Nanobody design against ribonuclease VapC from Nitrosomonas

The starting design is a 116-residue nanobody (VHH) that sits across a largely helical face of the target, the ribonuclease VapC. Structures and outcomes are all computed rather than measured, with each effect judged by comparing predicted interfaces.

Target sequence: MTQYLLDTCILIDYFRGNKQAAQFLENLEEPPFLSALTVAELYAGVRNGKERTLLDNLVRLFPVIPLNDEMAVKGGLYRRQYGKSHGVGIVDTLLAATAEQKNLILATCNVKHFPMIENVHCPY

Starting design: QVQLQESGGGLVQAGGSLRLSCVASGRSLDRYVMVWFRQAPGKERKFVAAILAKFTSYAESVKGRFTISRDNAKNTVHLQMNSLKPEDTAVYYCHSQRIFGVEDYWGKGTQVTVSS

A model of the two together, with the target as the first chain:
């Protein structure tokens, strides 16, 4: 069974009506994982209490992977190695470390931000 | 333009079962998060269960006893409630939502009463 870790962009695209994101998520056989970092990014974009409630209901549907010490170390070292590469920030490297530790395929719109791992998928 | 109508509530003895239905009219809900909430008298509305596509989530207090399901052909969401307890007594509301949009809809609710 293919198991995915979702980057924030996929979920945002889905809820903004992107048909390709919808097709990708709706065809999955198992619920994809979210990083706690993705959850934080989603909540950072909330503008009012109604959006907060809707996001709460959404996030409950997906298993969330917490950040642990091993992920933090590896993400930091990836940031050091790739940090001056254009477009690679600490959130990207922590997400990569998470996908790698959990043996998940990272689904993202920004494949170029993830040179440090090979199991990356751009679904559209 | 979406109207949600709940049905299946009623009076049941503790340990019993009920099946709630929520029928949507107006638009297909295949890309909506469908949620059941409940509200006991004098209490705030509380999350019970949610479904989006194949994905489901449950409040801890109902996990293992309640099952949410969706029949897209009939534009209907169900809540199968087993091993009912008096603390499950509440008005149950069906809710549909589209995240990052403005559309959300509520049903009028159906009463569930669980006697000892």
């Amino acid at each position: 069974m293919t198991q995915y870790l979702l980057d924030t962009c996929i979920l945002i695209d889905y809820f903004r009506g992107n048909k390709q994101a919808a097709q990708f998520l709706e065809n999955l056989e198992e619920p994809p994982f979210l990083s706690a970092l993705t959850v934080a990014e989603l909540y950072a974009g909330v503008r009012n209490g109604k959006e907060r409630t809707l996001l709460d209901n959404l996030v409950r549907l997906f298993p969330v992977i917490p950040l642990n010490d091993e992920m933090a170390v590896k993400g930091g070292l990836y940031r050091r190695q790739y940090g001056k590469s254009h477009g690679v920030g600490i959130v990207d490297t922590l997400l990569a470390a998470t996908a790698e530790q959990k043996n998940l395929i990272l689904a993202t719109c920004n494949v170029k931000h993830f040179p440090m791992i090979e199991n990356v998928h751009c679904p559209y | 333009q979406v109207q949600l109508q709940e049905s299946g509530g009623g009076l049941v003895q503790a340990g019993g079962s009920l099946r709630l239905s929520c029928v949507a009219s107006g638009r297909s809900l295949d890309r909506y998060v469908m949620v059941w909430f409940r509200q006991a008298p004098g209490k705030e509305r509380k999350f019970v269960a949610a479904i989006l596509a194949k994905f489901t989530s449950y409040a801890e207090s109902v996990k293992g006893r309640f099952t949410i399901s969706r029949d897209n052909a009939k534009n209907t969401v169900h809540l199968q409630m087993n091993s009912l307890k008096p603390e499950d007594t509440a008005v149950y509301y069906c809710h549909s939502q589209r995240i990052f949009g403005v559309e959300d809809y509520w049903g009028k609710g159906t009463q569930v009463t669980v006697s000892s």

Numbering is sequential along each chain and follows no antibody scheme. The binder's CDR1 touches target Ala22, Asn57 and Leu61. Its CDR2 spans target Tyr14, the stretch from Glu26 to Pro32, and Arg60 to Phe62, while framework Phe47 also meets Arg60. CDR3 lies against target Phe15, Leu54, Asn57 and Leu58 and forms a salt bridge with Lys50.

1. Predicted affinity class for Ala50Leu + Phe100Trp: compromised. In CDR2, Ala50 only grazes target Leu61, whereas leucine reaches Asn57, Leu58 and Leu61. In CDR3, the tryptophan keeps target Phe15, adds Ile12, Leu42 and Val46, and hydrogen-bonds to the Gly45 backbone. However, binder Val35, Phe55 and Ser57 lose contacts, so the added bulk may shift the fit.

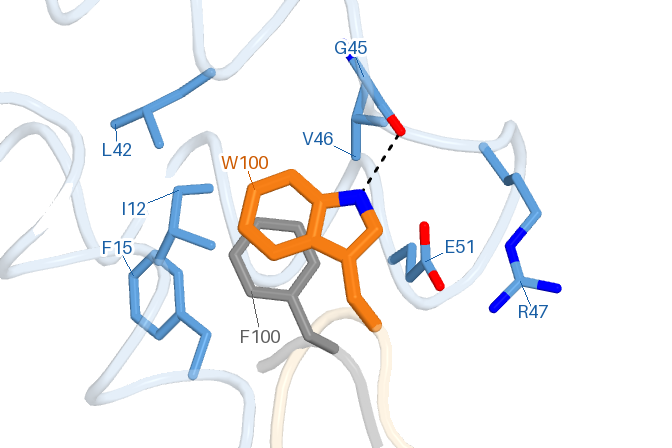
Phe100Trp with target Ile12, Phe15, Leu42 and Gly45, showing the old side chain in gray, the new one in orange and target residues in blue. The close-ups each come from a single predicted structure, whose polar contacts are dashed; only those that persist from model to model count as bonds in the text.

2. According to the prediction, the Phe55Trp + Arg98Trp variant binds about as well as the best design so far, which remains the start. At CDR2 position 55, the larger ring trades target Leu28 and Pro32 for Tyr14, Leu25 and Glu26. Trp98 in CDR3, like the arginine, hardly reaches the target. Gains and losses seem to cancel.

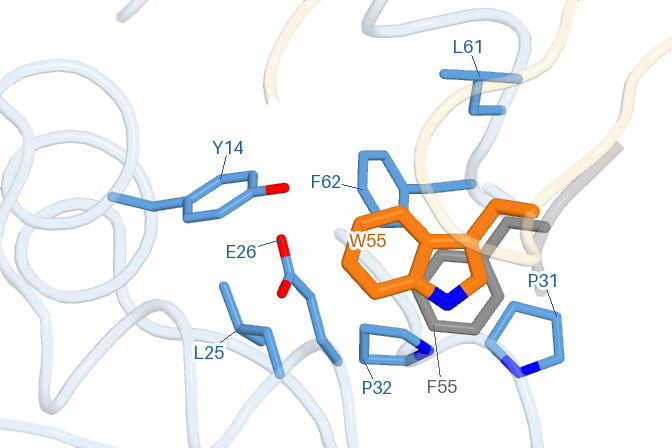
Phe55Trp with target Tyr14, Leu25, Glu26, Pro31 and Phe62.

3. With Asp30Trp, the binder likely ranks below the best design so far. Asp30 in CDR1 only brushes target Glu26, and the variant cannot be placed reliably on the target. So slight a contact does not explain the loss.

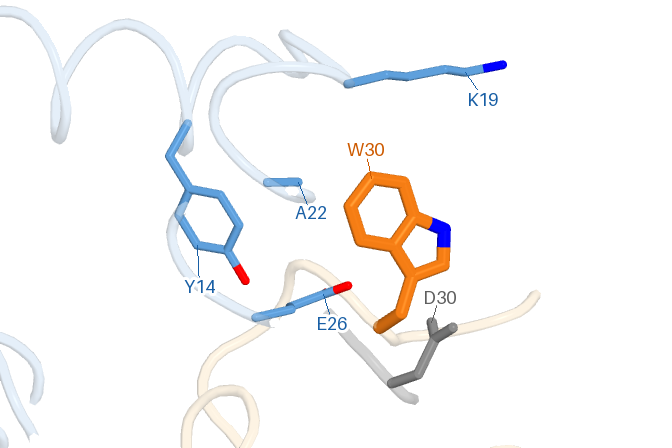
Asp30Trp with target Tyr14, Lys19, Ala22 and Glu26.

4. The binder with Val33Ile + Lys54Gly + Gln97Asp + Ile99Pro is predicted to underperform the best design so far. Ile33 in CDR1 extends from target Leu61 to Asn57 and Leu58, while Gly54 in CDR2 loses the lysine's light touch on target Glu26 to Leu28. In CDR3, Asp97 lacks the glutamine's hydrogen bonds to target Leu54 and Asn57, and Pro99 keeps Phe15 but trades Leu54 and Leu58 for Tyr14. This round alone cannot assign the blame.

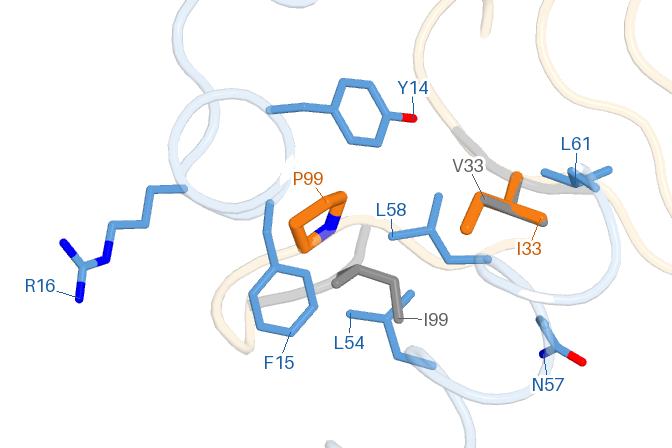
Ile99Pro and Val33Ile with target Tyr14, Phe15, Asn57, Leu58 and Leu61.

5. Predicted affinity class for Val35Ser + Phe55Tyr + Ser57Glu + Gln97Phe: compromised. Ser35 lets go of target Asn57, and Tyr55 of Leu28 and Leu61. Glu57 loses the serine's hydrogen bond to the target Arg60 backbone without forming a salt bridge. Phe97 adds target Leu58 but gives up the glutamine's hydrogen bonds. Any of these losses could contribute.

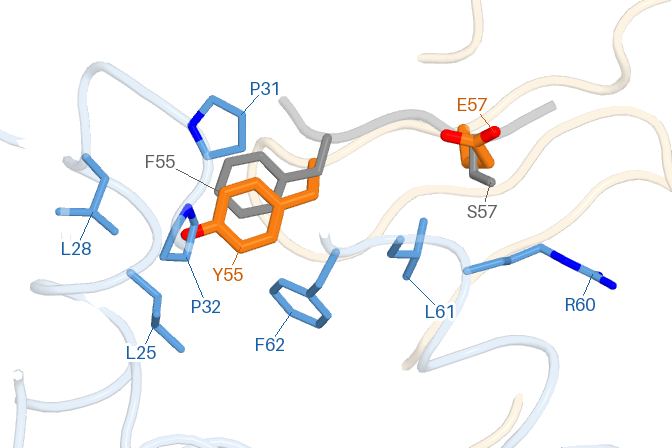
Phe55Tyr and Ser57Glu with target Leu28, Pro31, Arg60, Leu61 and Phe62.

6. According to the prediction, the Ala50Val + Ser57Asp variant binds worse than the best design so far. Both positions originally face target Leu61, with Ser57 also bonded to the Arg60 backbone. No dependable pose emerges, so there are no new contacts to explain the result.

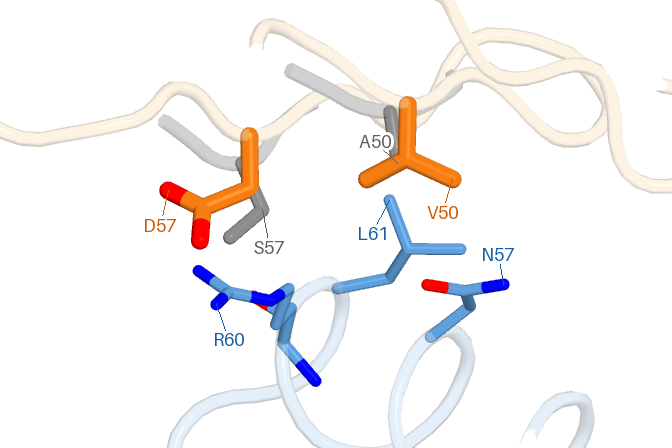
Ser57Asp and Ala50Val with target Asn57, Arg60 and Leu61.

7. With Gln97Asp + Ile99Pro, the binder likely ranks far above the best design so far, and both edits are carried forward. Asp97 loses the bond to the target Leu54 backbone but keeps one to Asn57. Pro99 releases target Leu54 and stays on Phe15 and Leu58, which binder Leu52 helps to cover by reaching Phe15. Proline may stiffen CDR3 in a suitable shape. The same pair appears in round 4, so that loss points to Val33Ile, Lys54Gly or their combination.

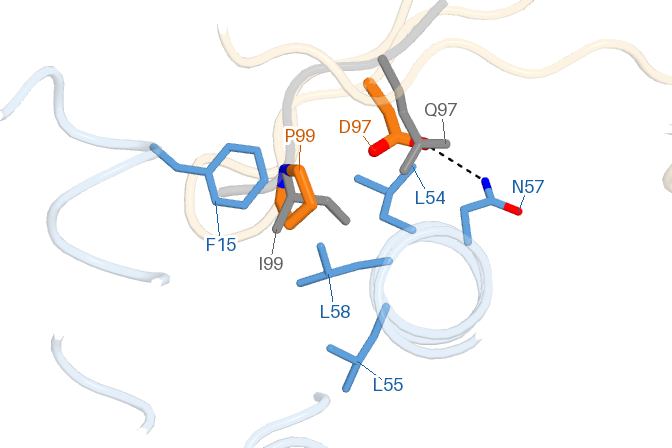
Ile99Pro and Gln97Asp with target Phe15, Leu54, Asn57 and Leu58.

8. The binder with Val102Arg + Glu103Lys is predicted to underperform the best design so far by a wide margin. Val102 in CDR3 rests on target Lys50 and Glu51, whereas arginine makes only a backbone hydrogen bond to Lys50. Position 103 stays peripheral, and binder Asp97 and Arg98 lose hydrogen bonds. Added positive charge near target Lys50 may unsettle the loop.

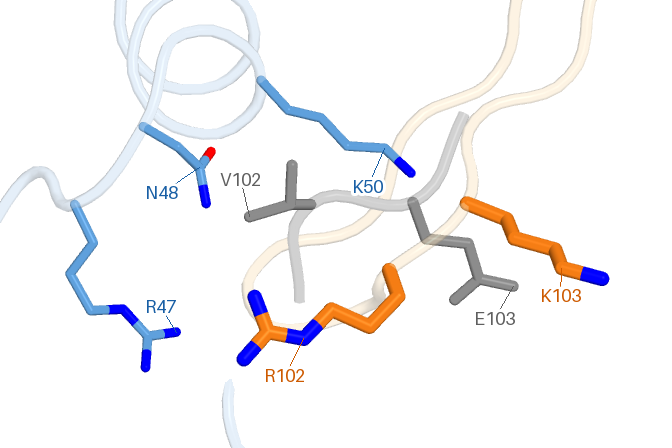
Val102Arg and Glu103Lys with target Arg47, Asn48 and Lys50, the old binder overlaid on the new pose.

9. Predicted affinity class for Pro99Ala: severely compromised. Proline lies against target Phe15 and Leu58, and with alanine no credible pose is found. This single edit shows that Pro99 matters here, plausibly for both its nonpolar ring and its restraint on the backbone.

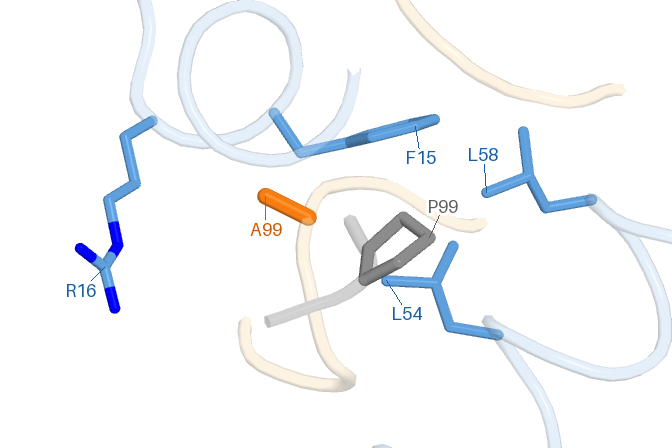
Pro99Ala with target Phe15, Arg16, Leu54 and Leu58.

10. According to the prediction, the Ala50Lys + Ala53Val + Ser57Met + Val102Asp variant binds far worse than the best design so far. The original residues touch target Leu61, Glu26, Arg60, Lys50 and Glu51, but the variant's placement is uncertain. A lysine beside nonpolar target Leu61 is one possible cause among several.

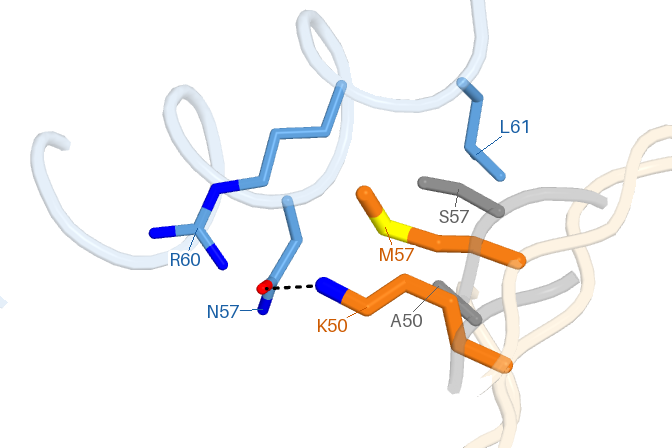
Ser57Met and Ala50Lys with target Asn57, Arg60 and Leu61.

11. With Arg31Asn + Ala50Gly + Phe55Trp + Arg98Gln, the binder likely ranks far below the best design so far. By now, Arg31 rests on target Tyr14 and Gly17, and Arg98 hydrogen-bonds to the Phe15 backbone. Phe55 covers the target loop around Pro31, and Ala50 still skims Leu61. The variant has no reliable pose, leaving the cause unresolved.

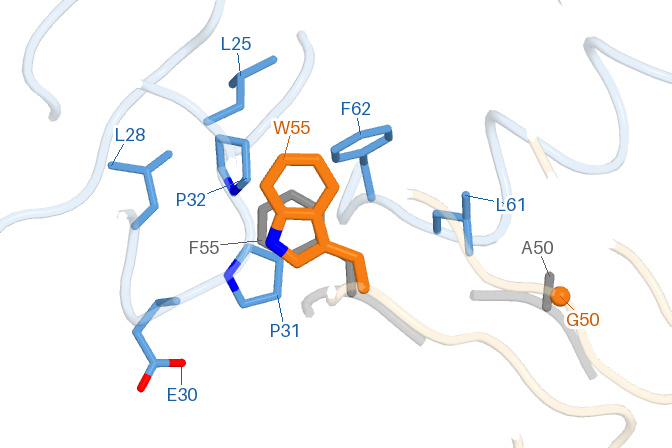
Phe55Trp and Ala50Gly with target Leu28, Pro31, Pro32, Leu61 and Phe62.

12. The binder with Ala53Ile is predicted to outbind the best design so far, and the edit is kept. Alanine in CDR2 touches only target Glu26, while isoleucine also reaches Tyr14 and Leu25, apparently filling spare nonpolar space. Neighboring binder Lys54 gains a hydrogen bond to the target Leu28 backbone.

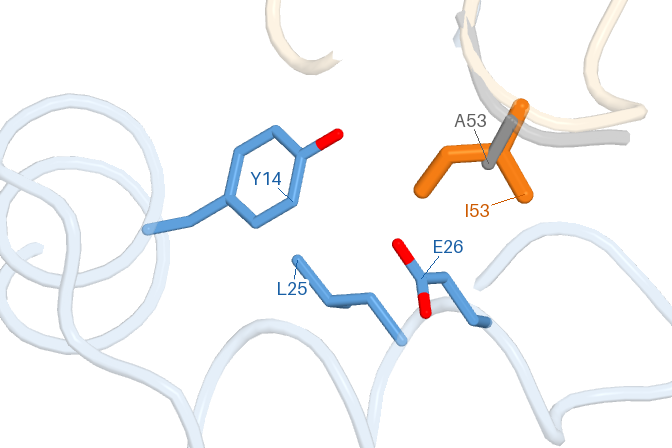
Ala53Ile with target Tyr14, Leu25 and Glu26.

13. Predicted affinity class for Arg31Tyr + Val33Ile + Leu52Met + Ser57Asp: improved. All four are carried forward. Tyr31 stays on target Tyr14 and Gly17 and adds Ala22, Ile33 trades target Asn57 for Leu58, and Met52 extends to Phe62. Asp57 exchanges the bond to the target Arg60 backbone for a salt bridge with its side chain. Closer nonpolar packing and charge pairing may both help. Val33Ile and Ser57Asp also appear in the losses of rounds 4 and 6, so a losing combination need not rule out its members.

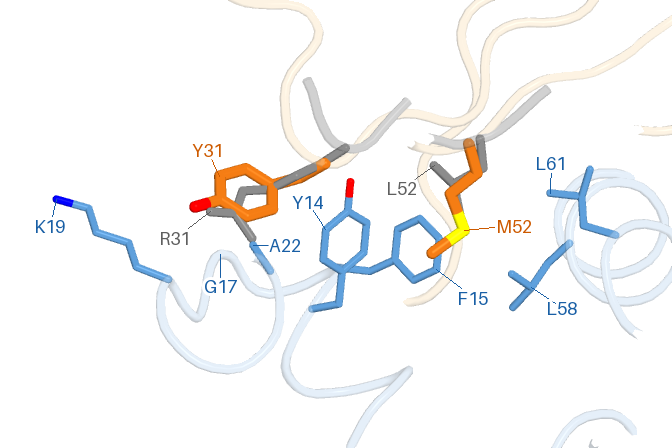
Arg31Tyr and Leu52Met with target Tyr14, Phe15, Gly17, Ala22 and Leu61.

14. According to the prediction, the Arg98Pro + Asp104Thr variant binds far worse than the best design so far. Pro98 loses the arginine's packing and hydrogen bond with target Phe15. Thr104 touches target Lys50 but, being neutral, cannot keep the salt bridge. Binder Pro99 also leaves target Phe15 and Leu58, suggesting a displaced CDR3.

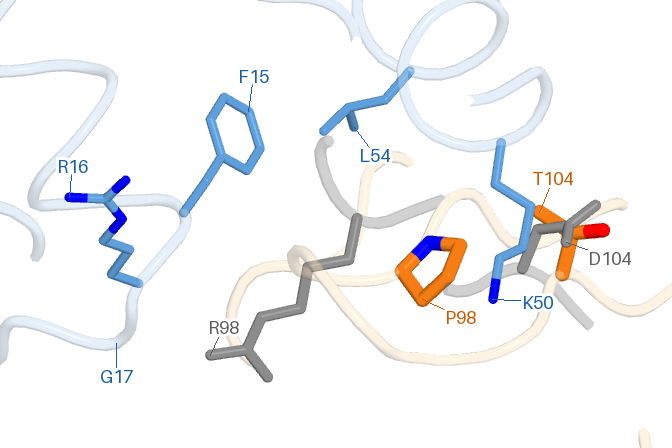
Arg98Pro and Asp104Thr with target Phe15, Arg16, Lys50 and Leu54.

15. With Phe55Trp + Asp97Val + Arg98Glu + Phe100Trp, the binder likely ranks below the best design so far. Trp55 meets the same target residues as phenylalanine. Val97 loses the hydrogen bond to target Asn57, Glu98 leaves Phe15, and Trp100 gives up Leu11, Leu42 and Leu58. The contacts suggest that the cost lies in CDR3.

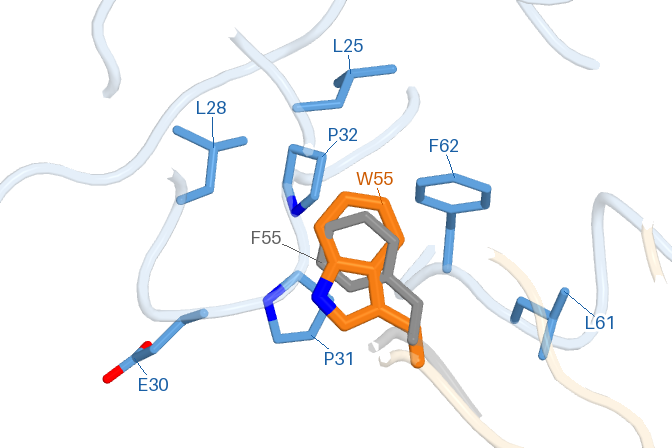
Phe55Trp with target Leu25, Leu28, Pro31, Pro32 and Phe62.

16. The binder with Asp57Asn + Phe100Leu is predicted to underperform the best design so far. Neutral Asn57 replaces the salt bridge to target Arg60 with a hydrogen bond to its backbone. The smaller Leu100 keeps target Ile12, Phe15 and Leu42 but loses Leu11 and Leu58. Either change could account for the drop.

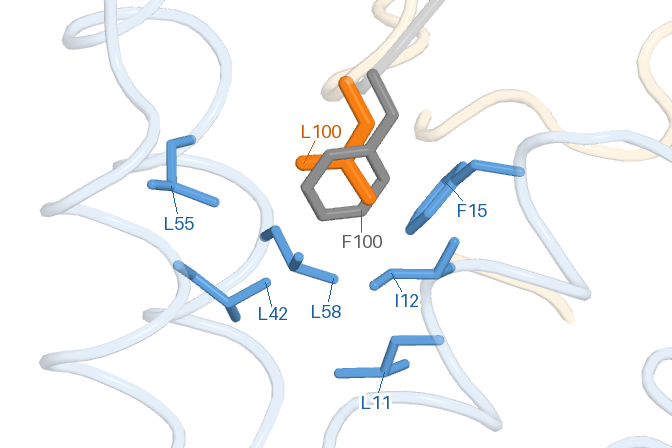
Phe100Leu with target Leu11, Ile12, Phe15, Leu42 and Leu58.

The best design overall comes from round 13 and carries Arg31Tyr + Val33Ile + Leu52Met + Ala53Ile + Ser57Asp + Gln97Asp + Ile99Pro. Its interface is modelled with confidence, and it is predicted to bind far better than the start.

Final design: QVQLQESGGGLVQAGGSLRLSCVASGRSLDYYIMVWFRQAPGKERKFVAAIMIKFTDYAESVKGRFTISRDNAKNTVHLQMNSLKPEDTAVYYCHSDRPFGVEDYWGKGTQVTVSS

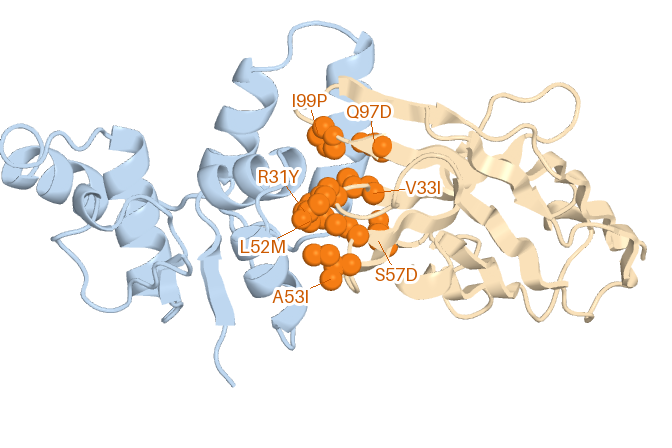
The whole final complex, with the target pale blue, the binder pale orange and the side chains that differ from the start as orange spheres.

The predictions favor a binder that covers the target's nonpolar surface around Tyr14, Phe15, Leu58 and Leu61. Binder Pro99 and Ile53 have the clearest support, since each is tested by a single edit. Aromatic Tyr31 and aliphatic Ile33 and Met52 extend that cover, Phe55 lies on the target loop at Pro31, and Phe100 fits among target Leu11, Ile12 and Leu42. Polar partners complete the interface, with binder Asp57 on target Arg60, Asp104 on Lys50, Asp97 on Asn57 and Arg98 on the Phe15 backbone.

The predictions disfavor tryptophan at binder position 30 and alanine at 99. On weaker evidence from combined edits, they also argue against replacing Ala50 or Phe100, removing the salt bridges or the Arg98 hydrogen bond, and adding positive charge near target Lys50.